# Shaping a minibinder against the uS3 KH domain

The target is the KH type-2 domain of small ribosomal subunit protein uS3 from Mycolicibacterium smegmatis.

Target sequence: IRKLLATGLERAGIADVEIERTRDRVRVDIHTARPGIVIGRRGTEADRIRADLEKLTGKQVQLNILEVK

Starting binder sequence: SRRRDQMDLLVPLLQAMVGPGDPDVRRVAALAERARTPRQIRRFLVAARRLLAQRDPGAYPIYRQIFLVTHRQLQRAVDRSQ

The predicted pose of the binder on its target:
């Protein structure tokens, strides 16, 4: 119940975050029950997250939003 | 390493939510940069979570959720290494 309240009840429903770094790139896989919320209207939320991470890390960021059923 | 990668995600998220120039964010980022042992990683995790809770930045709910999930995953990994 505690885990469900912490992860499954938040608006985006993010269950898992995977990250892998190489010299030039960062891959971030976000596993979510509600990909539409993470992606946002016309992809604006996902684009913002990727751009912010690129600016702050100084690396090219690949952001993948994966649905969890 | 996976733990290093997780810390390198947590710091930018905190910078985005609170501000990269904030002195407390800079202090927490320095903890992450120096952390090597499980004890040092725990110190970073405690400080990062405390700062997020103290500032409670309501404008970034998706970033907050990504942060909390990643934080929990790293905490569990550190706990398993003890």
């Amino acid at each position: 119940i505690r885990k469900l309240l912490a992860t499954g009840l938040e608006r985006a429903g993010i269950a898992d975050v995977e990250i892998e770094r190489t010299r030039d790139r960062v891959r971030v896989d976000i596993h979510t029950a509600r990909p539409g919320i993470v992606i946002g209207r016309r992809g604006t939320e996902a684009d913002r997250i990727r751009a912010d991470l690129e600016k702050l890390t100084g690396k090219q960021v690949q952001l993948n939003i994966l649905e969890v059923k | 390493s996976r733990r290093r990668d997780q810390m390198d995600l947590l710091v930018p998220l905190l910078q985005a939510m609170v501000g990269p120039g904030d002195p407390d964010v800079r202090r927490v980022a320095a903890l992450a940069e120096r952390a090597r042992t499980p004890r040092q990683i725990r110190r970073f995790l405690v400080a990062a979570r405390r700062l997020l809770a103290q500032r409670d930045p309501g404008a970034y709910p998706i970033y907050r959720q990504i942060f909390l999930v990643t934080h929990r995953q790293l905490q569990r990994a550190v706990d398993r290494s003890q």

Every structure here, and every verdict on binding, is computed rather than measured.

## The binder's first and fourth helices

Is the interaction with the target likely to be reinforced by D8E, Y60W, Y63W and Q73H? In the starting binder, Asp8 forms a salt bridge with target Arg21, and Tyr60 grazes target Arg48. Binder Tyr63 lies against target Ile49 and hydrogen-bonds to Asp52, while binder Gln73 bonds to target Asp16 and the Val17 backbone.

No, it is likely undermined, and badly. The variant has no reliable predicted placement, so contacts cannot single out a culprit. The starting design remains the parent, the best so far, on which the next step builds.

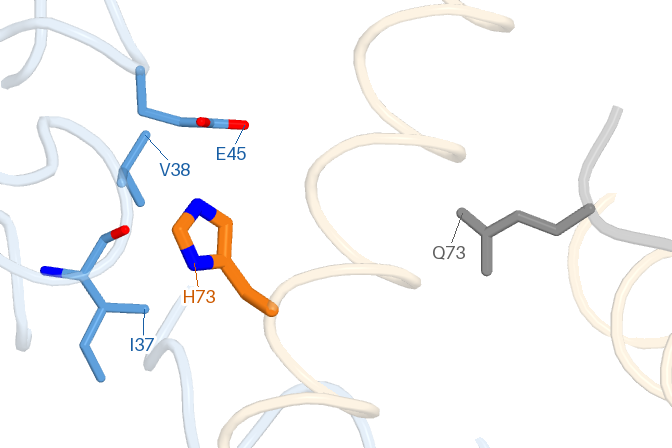
Q73H near target Ile37, Val38 and Glu45, with the old binder overlaid on the new pose (old side chain gray, new orange, target blue). Only one of the repeated predictions is pictured each time, with dashes for its possible hydrogen bonds; some don't hold up in repeat predictions, and the text doesn't count them.

True or false: P12L, T70V and A77S would favor binding. Binder Pro12 rests on target Leu56 and Thr57, binder Thr70 just reaches target Val17, and binder Ala77 has no lasting contact.

True, by prediction, and this variant becomes the parent. Leu12 adds target Leu53 to its partners, and Val70 settles against target Val17, although binder Leu9 loses target Leu53 and binder Gln73 loses its bond to target Asp16. Both new nonpolar side chains plausibly suit their greasy surroundings, but neither is tested alone.

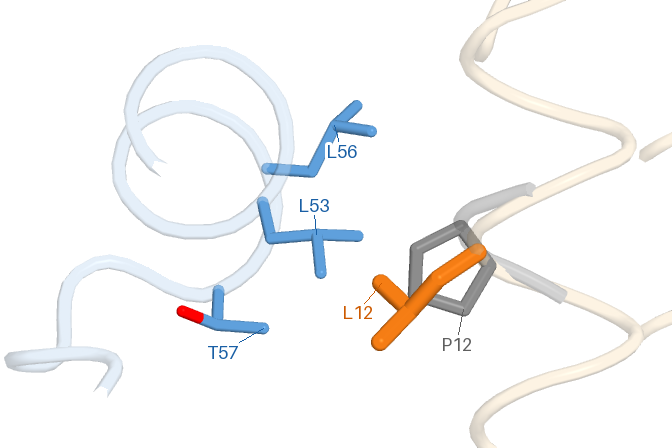
P12L with target Leu53, Leu56 and Thr57.

Could Q54R, R55Q and Q65E give the binder a tighter hold? Of the old residues, only Gln65 reaches the target, brushing its Leu9, Glu10, Ala12 and Ile14.

Yes, the modelled hold is tighter, and all three substitutions carry forward. Glu65 hydrogen-bonds to the backbone of the target loop at Ala12, Gly13 and Ile14, and binder Gln73 regains target Asp16. A carboxylate is a good acceptor for backbone NH groups, which may explain the gain.

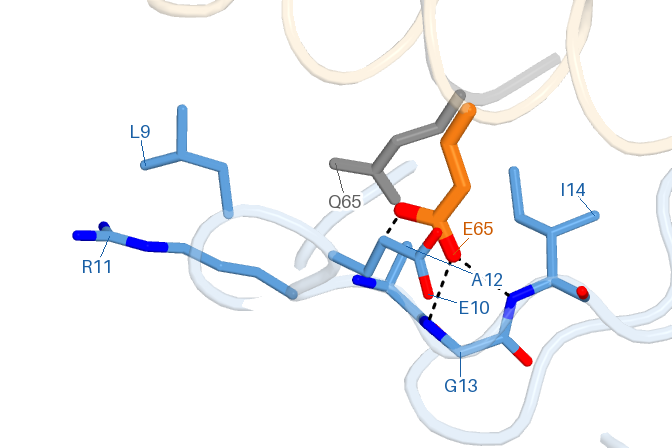
Q65E beside the target stretch from Leu9 to Ile14.

Does a variant with L9I, A53Q and P57L retain less affinity than the parent? Binder Leu9 sits against target Ile19, while binder Ala53, in the third helix, and Pro57, in a loop, have no regular partners.

Yes, it is predicted to retain far less, so the parent stays. Ile9 still meets target Ile19, and binder Asp56 and Pro61 pick up target Arg2 and Thr7, but binder Val69 loses its packing on target Val17, and binder Gln73 its backbone bond there. The binder may have shifted away from that strand, though which substitution would move it is unclear.

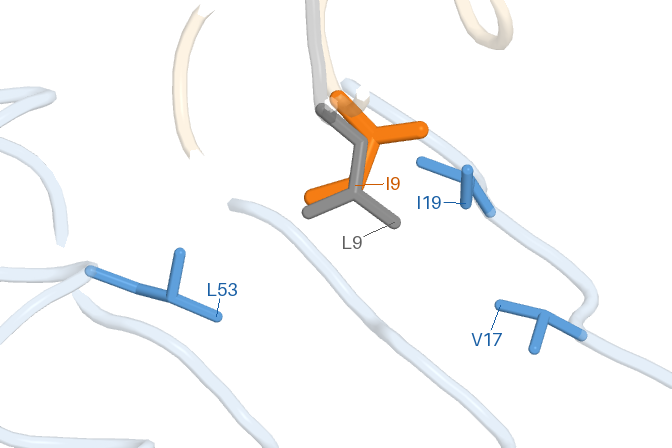
L9I with target Val17, Ile19 and Leu53.

Assuming a variant with L12F, P57T, Y63F and Q73H were built, would it beat the parent? Binder Leu12 covers target Leu53, Leu56 and Thr57, and binder Pro57 is unengaged. The binder's Tyr63 bonds to target Asp52, and its Gln73 to target Asp16 and Val17.

Probably not; it is predicted to fall far short and is dropped. No trustworthy pose emerges to explain why. Phenylalanine lacks the hydroxyl of Tyr63 and might be too bulky at position 12. Q73H appears in both variants without a reliable pose, but both also alter Tyr63.

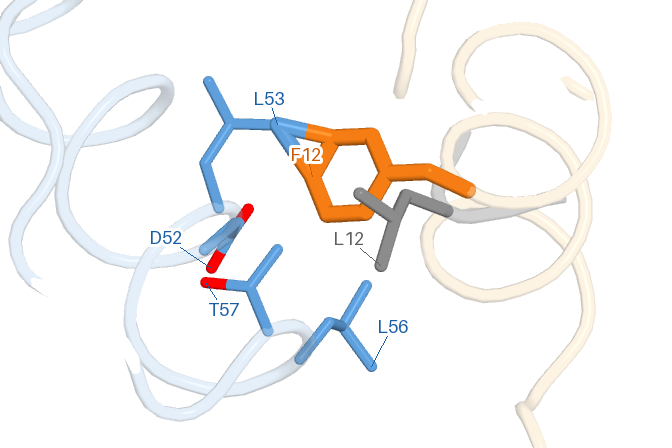
L12F with target Asp52, Leu53, Leu56 and Thr57.

## The fourth helix and the loop before it

Would I regret ordering D22N, G58D, Y60M and I62V, binding-wise? Binder loop residues Asp22 and Gly58 have no stable contacts. Binder Tyr60 leans on target Arg48, and binder Ile62 on target Glu45.

No, predicted binding improves slightly, giving a new parent. Val62 touches target Val38 as well as Glu45, while Met60 only skims target Arg48 and Asp52. Binder Tyr63 now lies against target Arg48 and bonds to its backbone and that of Ile49, although binder Gln73 loses its bond to target Asp16. Smaller neighbors may let Tyr63 seat more closely.

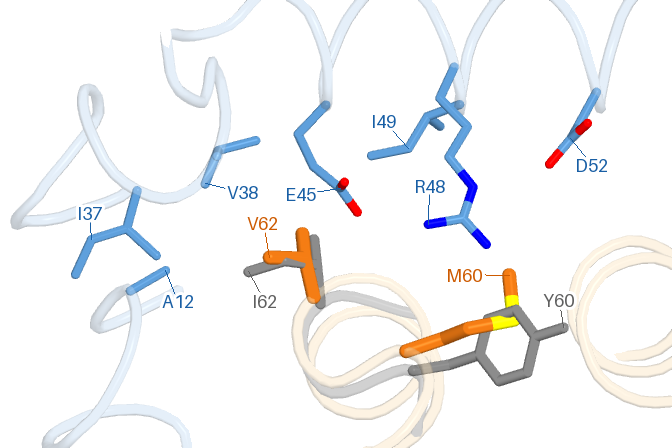
I62V and Y60M with target Val38, Glu45, Arg48, Ile49 and Asp52.

Is the interaction likely to be reinforced by R2L, L68Y and V69K? Binder Val69 lies across target Ile14, Asp16 and Val17, while binder Arg2 and Leu68 make no consistent contact.

No, it is likely left much as is, and the parent stands. Lys69 keeps those partners and bonds to the backbone of target Ala15, Tyr68 meets target Leu9, and Leu2 grazes target Ile19. However, binder Glu65 loses its bonds to target Gly13 and Ile14, so gains and losses may cancel.

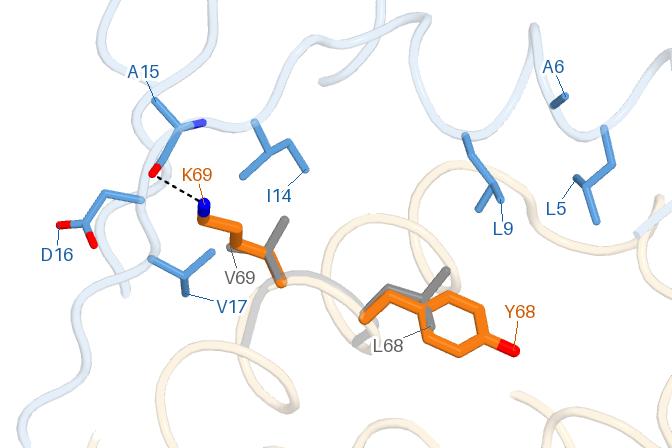
V69K and L68Y with target Leu9 and Ile14 through Val17.

True or false: D8E, L10I, E33R and Y63H would favor binding. Binder Asp8 pairs with target Arg21, and binder Tyr63 engages target Arg48, Ile49 and Asp52. Binder Leu10 and Glu33 lie outside the interface.

False; computed binding is essentially unaffected, and nothing is kept. Glu8 preserves the salt bridge, and His63 still touches target Arg48 and Ile49 and bonds to Asp52, though without tyrosine's backbone bonds. A ring that can donate a hydrogen bond may be what this site needs.

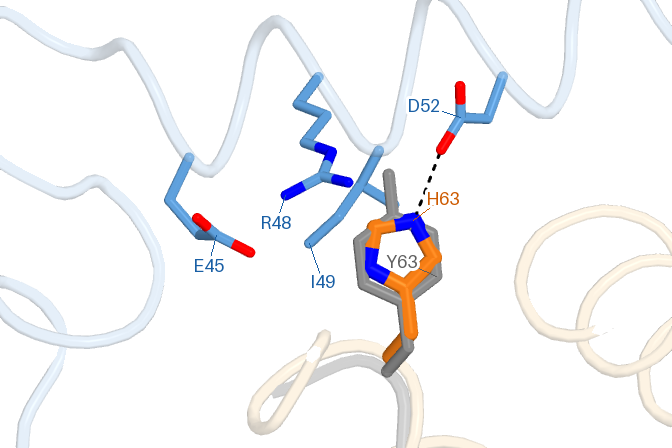
Y63H with target Glu45, Arg48, Ile49 and Asp52.

## The rim and the surface beyond it

Could N22D, L51V and R54K tighten the hold? Binder Asn22 is in a loop, Leu51 and Arg54 are in the third helix, and none steadily touches the target.

No, the expected hold stays similar, and the parent is retained. The replacements also stay clear of the target. Elsewhere, binder Asp58 bonds to target Thr7 and binder Gln73 touches target Asp16, to no evident benefit.

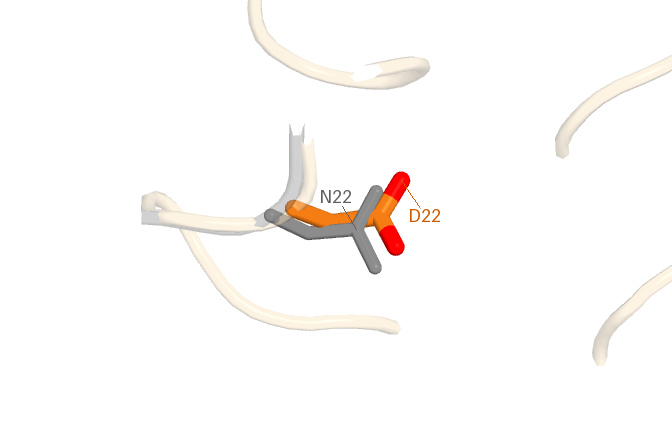
N22D, with no target residue near enough to draw.

Does a variant with R4Q, D58G and V70T retain less affinity? Binder Val70 nestles against target Val17 and Ile19, whereas binder Arg4 and Asp58 lack lasting partners.

No, its predicted affinity is about the same, so the parent continues. Thr70 only brushes target Val17, and Gly58 grazes target Leu9. That valine can go so cheaply hints that Leu12 mattered more when the two arrived together.

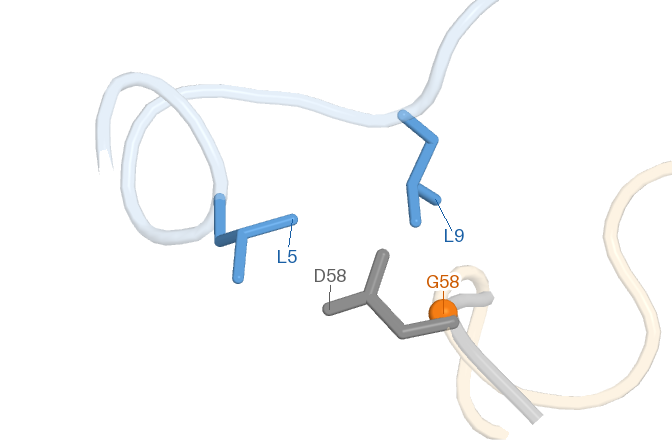
D58G with target Leu5 and Leu9.

If a variant with D8W, L68W and R72L were built, would it outdo the parent? Binder Asp8 has its salt bridge to target Arg21, binder Leu68 is unengaged, and binder Arg72 skims target Ile14 and Ala15.

Probably not; they are predicted to be about even, and the parent stays. Trp8 spreads over target Ile19, Arg21, Val26, Thr57 and Lys59, and Trp68 reaches target Leu5. Binder Asp5 takes over the salt bridge but loses its backbone bond to target Arg21. Binder Arg4 and Arg49 also approach target arginines, and that repulsion may offset the added packing.

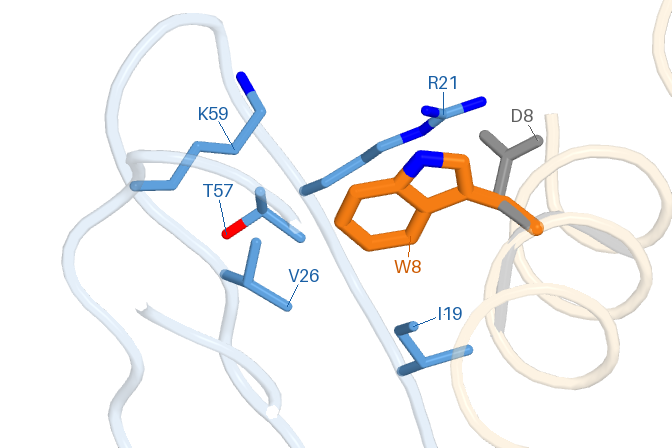
D8W with target Ile19, Arg21, Val26, Thr57 and Lys59.

Are A30R, A53D and D56P substitutions I'd regret ordering? The old binder residues, in the second helix, the third helix and a loop, have no dependable target contact.

Not really; modelled binding hardly changes, though none is adopted. The new residues also stay off the target. Binder Gln73 recovers its bond to target Asp16 while binder Tyr63 loses its bond to target Ile49, perhaps an even trade.

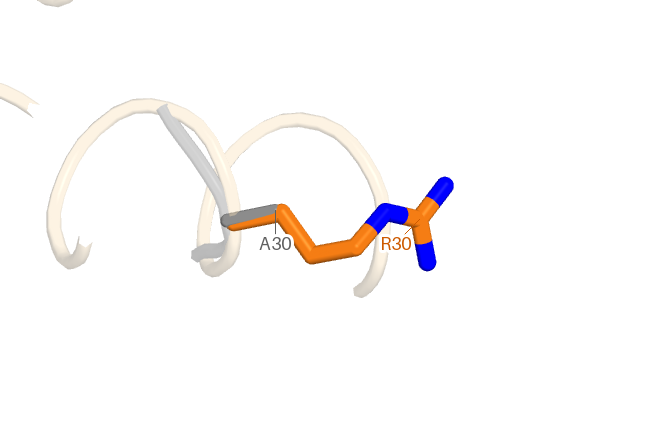
A30R, with no target residue within drawing range.

## The near end of the fourth helix

Are D58G, V62I and V70T likely to reinforce the interaction? Binder Val62 contacts target Val38 and Glu45, binder Val70 contacts target Val17 and Ile19, and binder Asp58 has no fixed partner.

No, it is likely left about where it was, and the parent holds. Ile62 keeps only target Glu45, while Gly58 and Thr70 make glancing contacts. Binder Tyr63 loses its backbone bonds to target Arg48 and Ile49, again suggesting that these are dispensable.

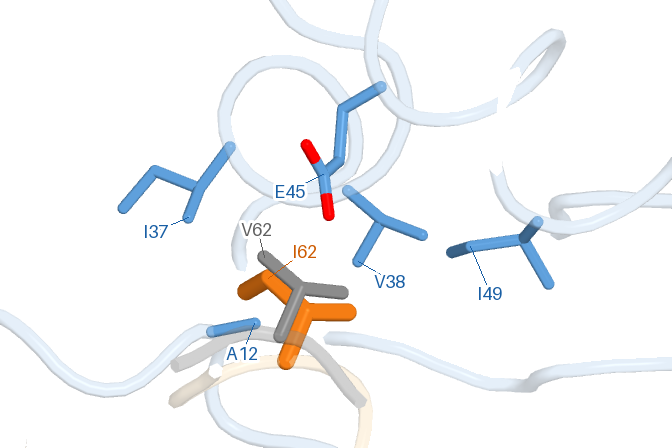
V62I with target Ala12, Ile37, Val38, Glu45 and Ile49.

True or false: D58G, V62I and E65Q would favor binding. Binder Asp58 and Val62 start as in the previous step, and binder Glu65 bonds to the backbone of target Ala12, Gly13 and Ile14.

False; they are predicted to disfavor binding and are discarded. Gln65 trades those bonds for the backbone of target Glu10. Wider packing by Ile62 and a backbone bond from Gly58 to target Ala6 do not compensate. Since D58G and V62I were tolerated alongside V70T, losing the carboxylate is the likeliest cause.

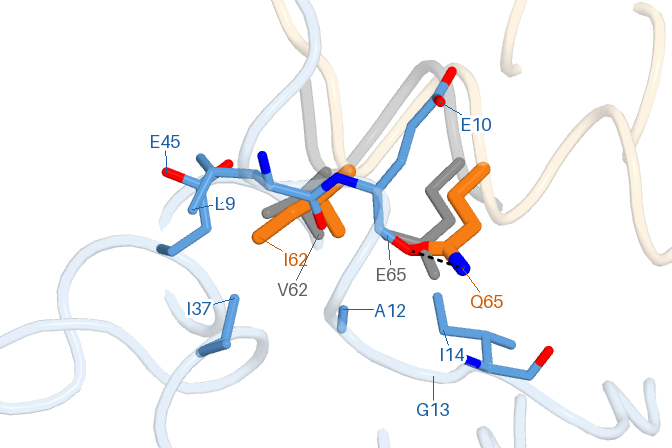
E65Q and V62I with target Glu10, Ala12, Gly13, Ile14, Ile37 and Glu45.

## The whole interface

The best design carries P12L, D22N, Q54R, R55Q, G58D, Y60M, I62V, Q65E, T70V and A77S. It is predicted to bind far better than the start, with a confidently modelled interface.

Final sequence: SRRRDQMDLLVLLLQAMVGPGNPDVRRVAALAERARTPRQIRRFLVAARRLLARQDPDAMPVYREIFLVVHRQLQRSVDRSQ

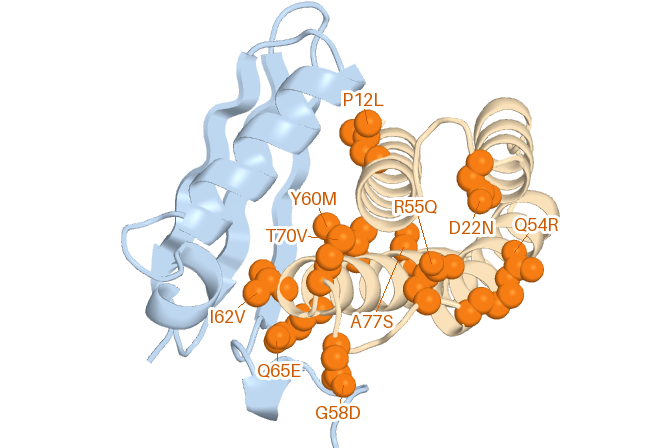
The final complex, with the target pale blue, the binder pale orange and side chains changed from the start as orange spheres.

On the binder's fourth helix, the predictions favor glutamate at 65 to engage the target backbone from Ala12 to Ile14, and a hydrogen-bonding ring at 63, tyrosine or histidine, facing target Asp52. Binder Ile66, Val69 and Val70 supply nonpolar packing around target Val17, whose backbone bonds to binder Gln73. Valine or isoleucine serves at 62, and lysine at 69 and threonine at 70 appear tolerated.

On the first helix, the predictions favor leucine at 12 against target Leu53, Leu56 and Thr57. Binder Leu9 covers target Ile19, and binder Asp5 and Asp8 meet target Arg21, although position 8 also accepts glutamate or tryptophan.

They argue against returning to glutamine at 65, and for caution with L9I, L12F, Y63F, Y63W and Q73H, each seen only in combinations that fared far worse. Extra bulk at the rim and substitutions confined to positions away from the target bring no predicted gain.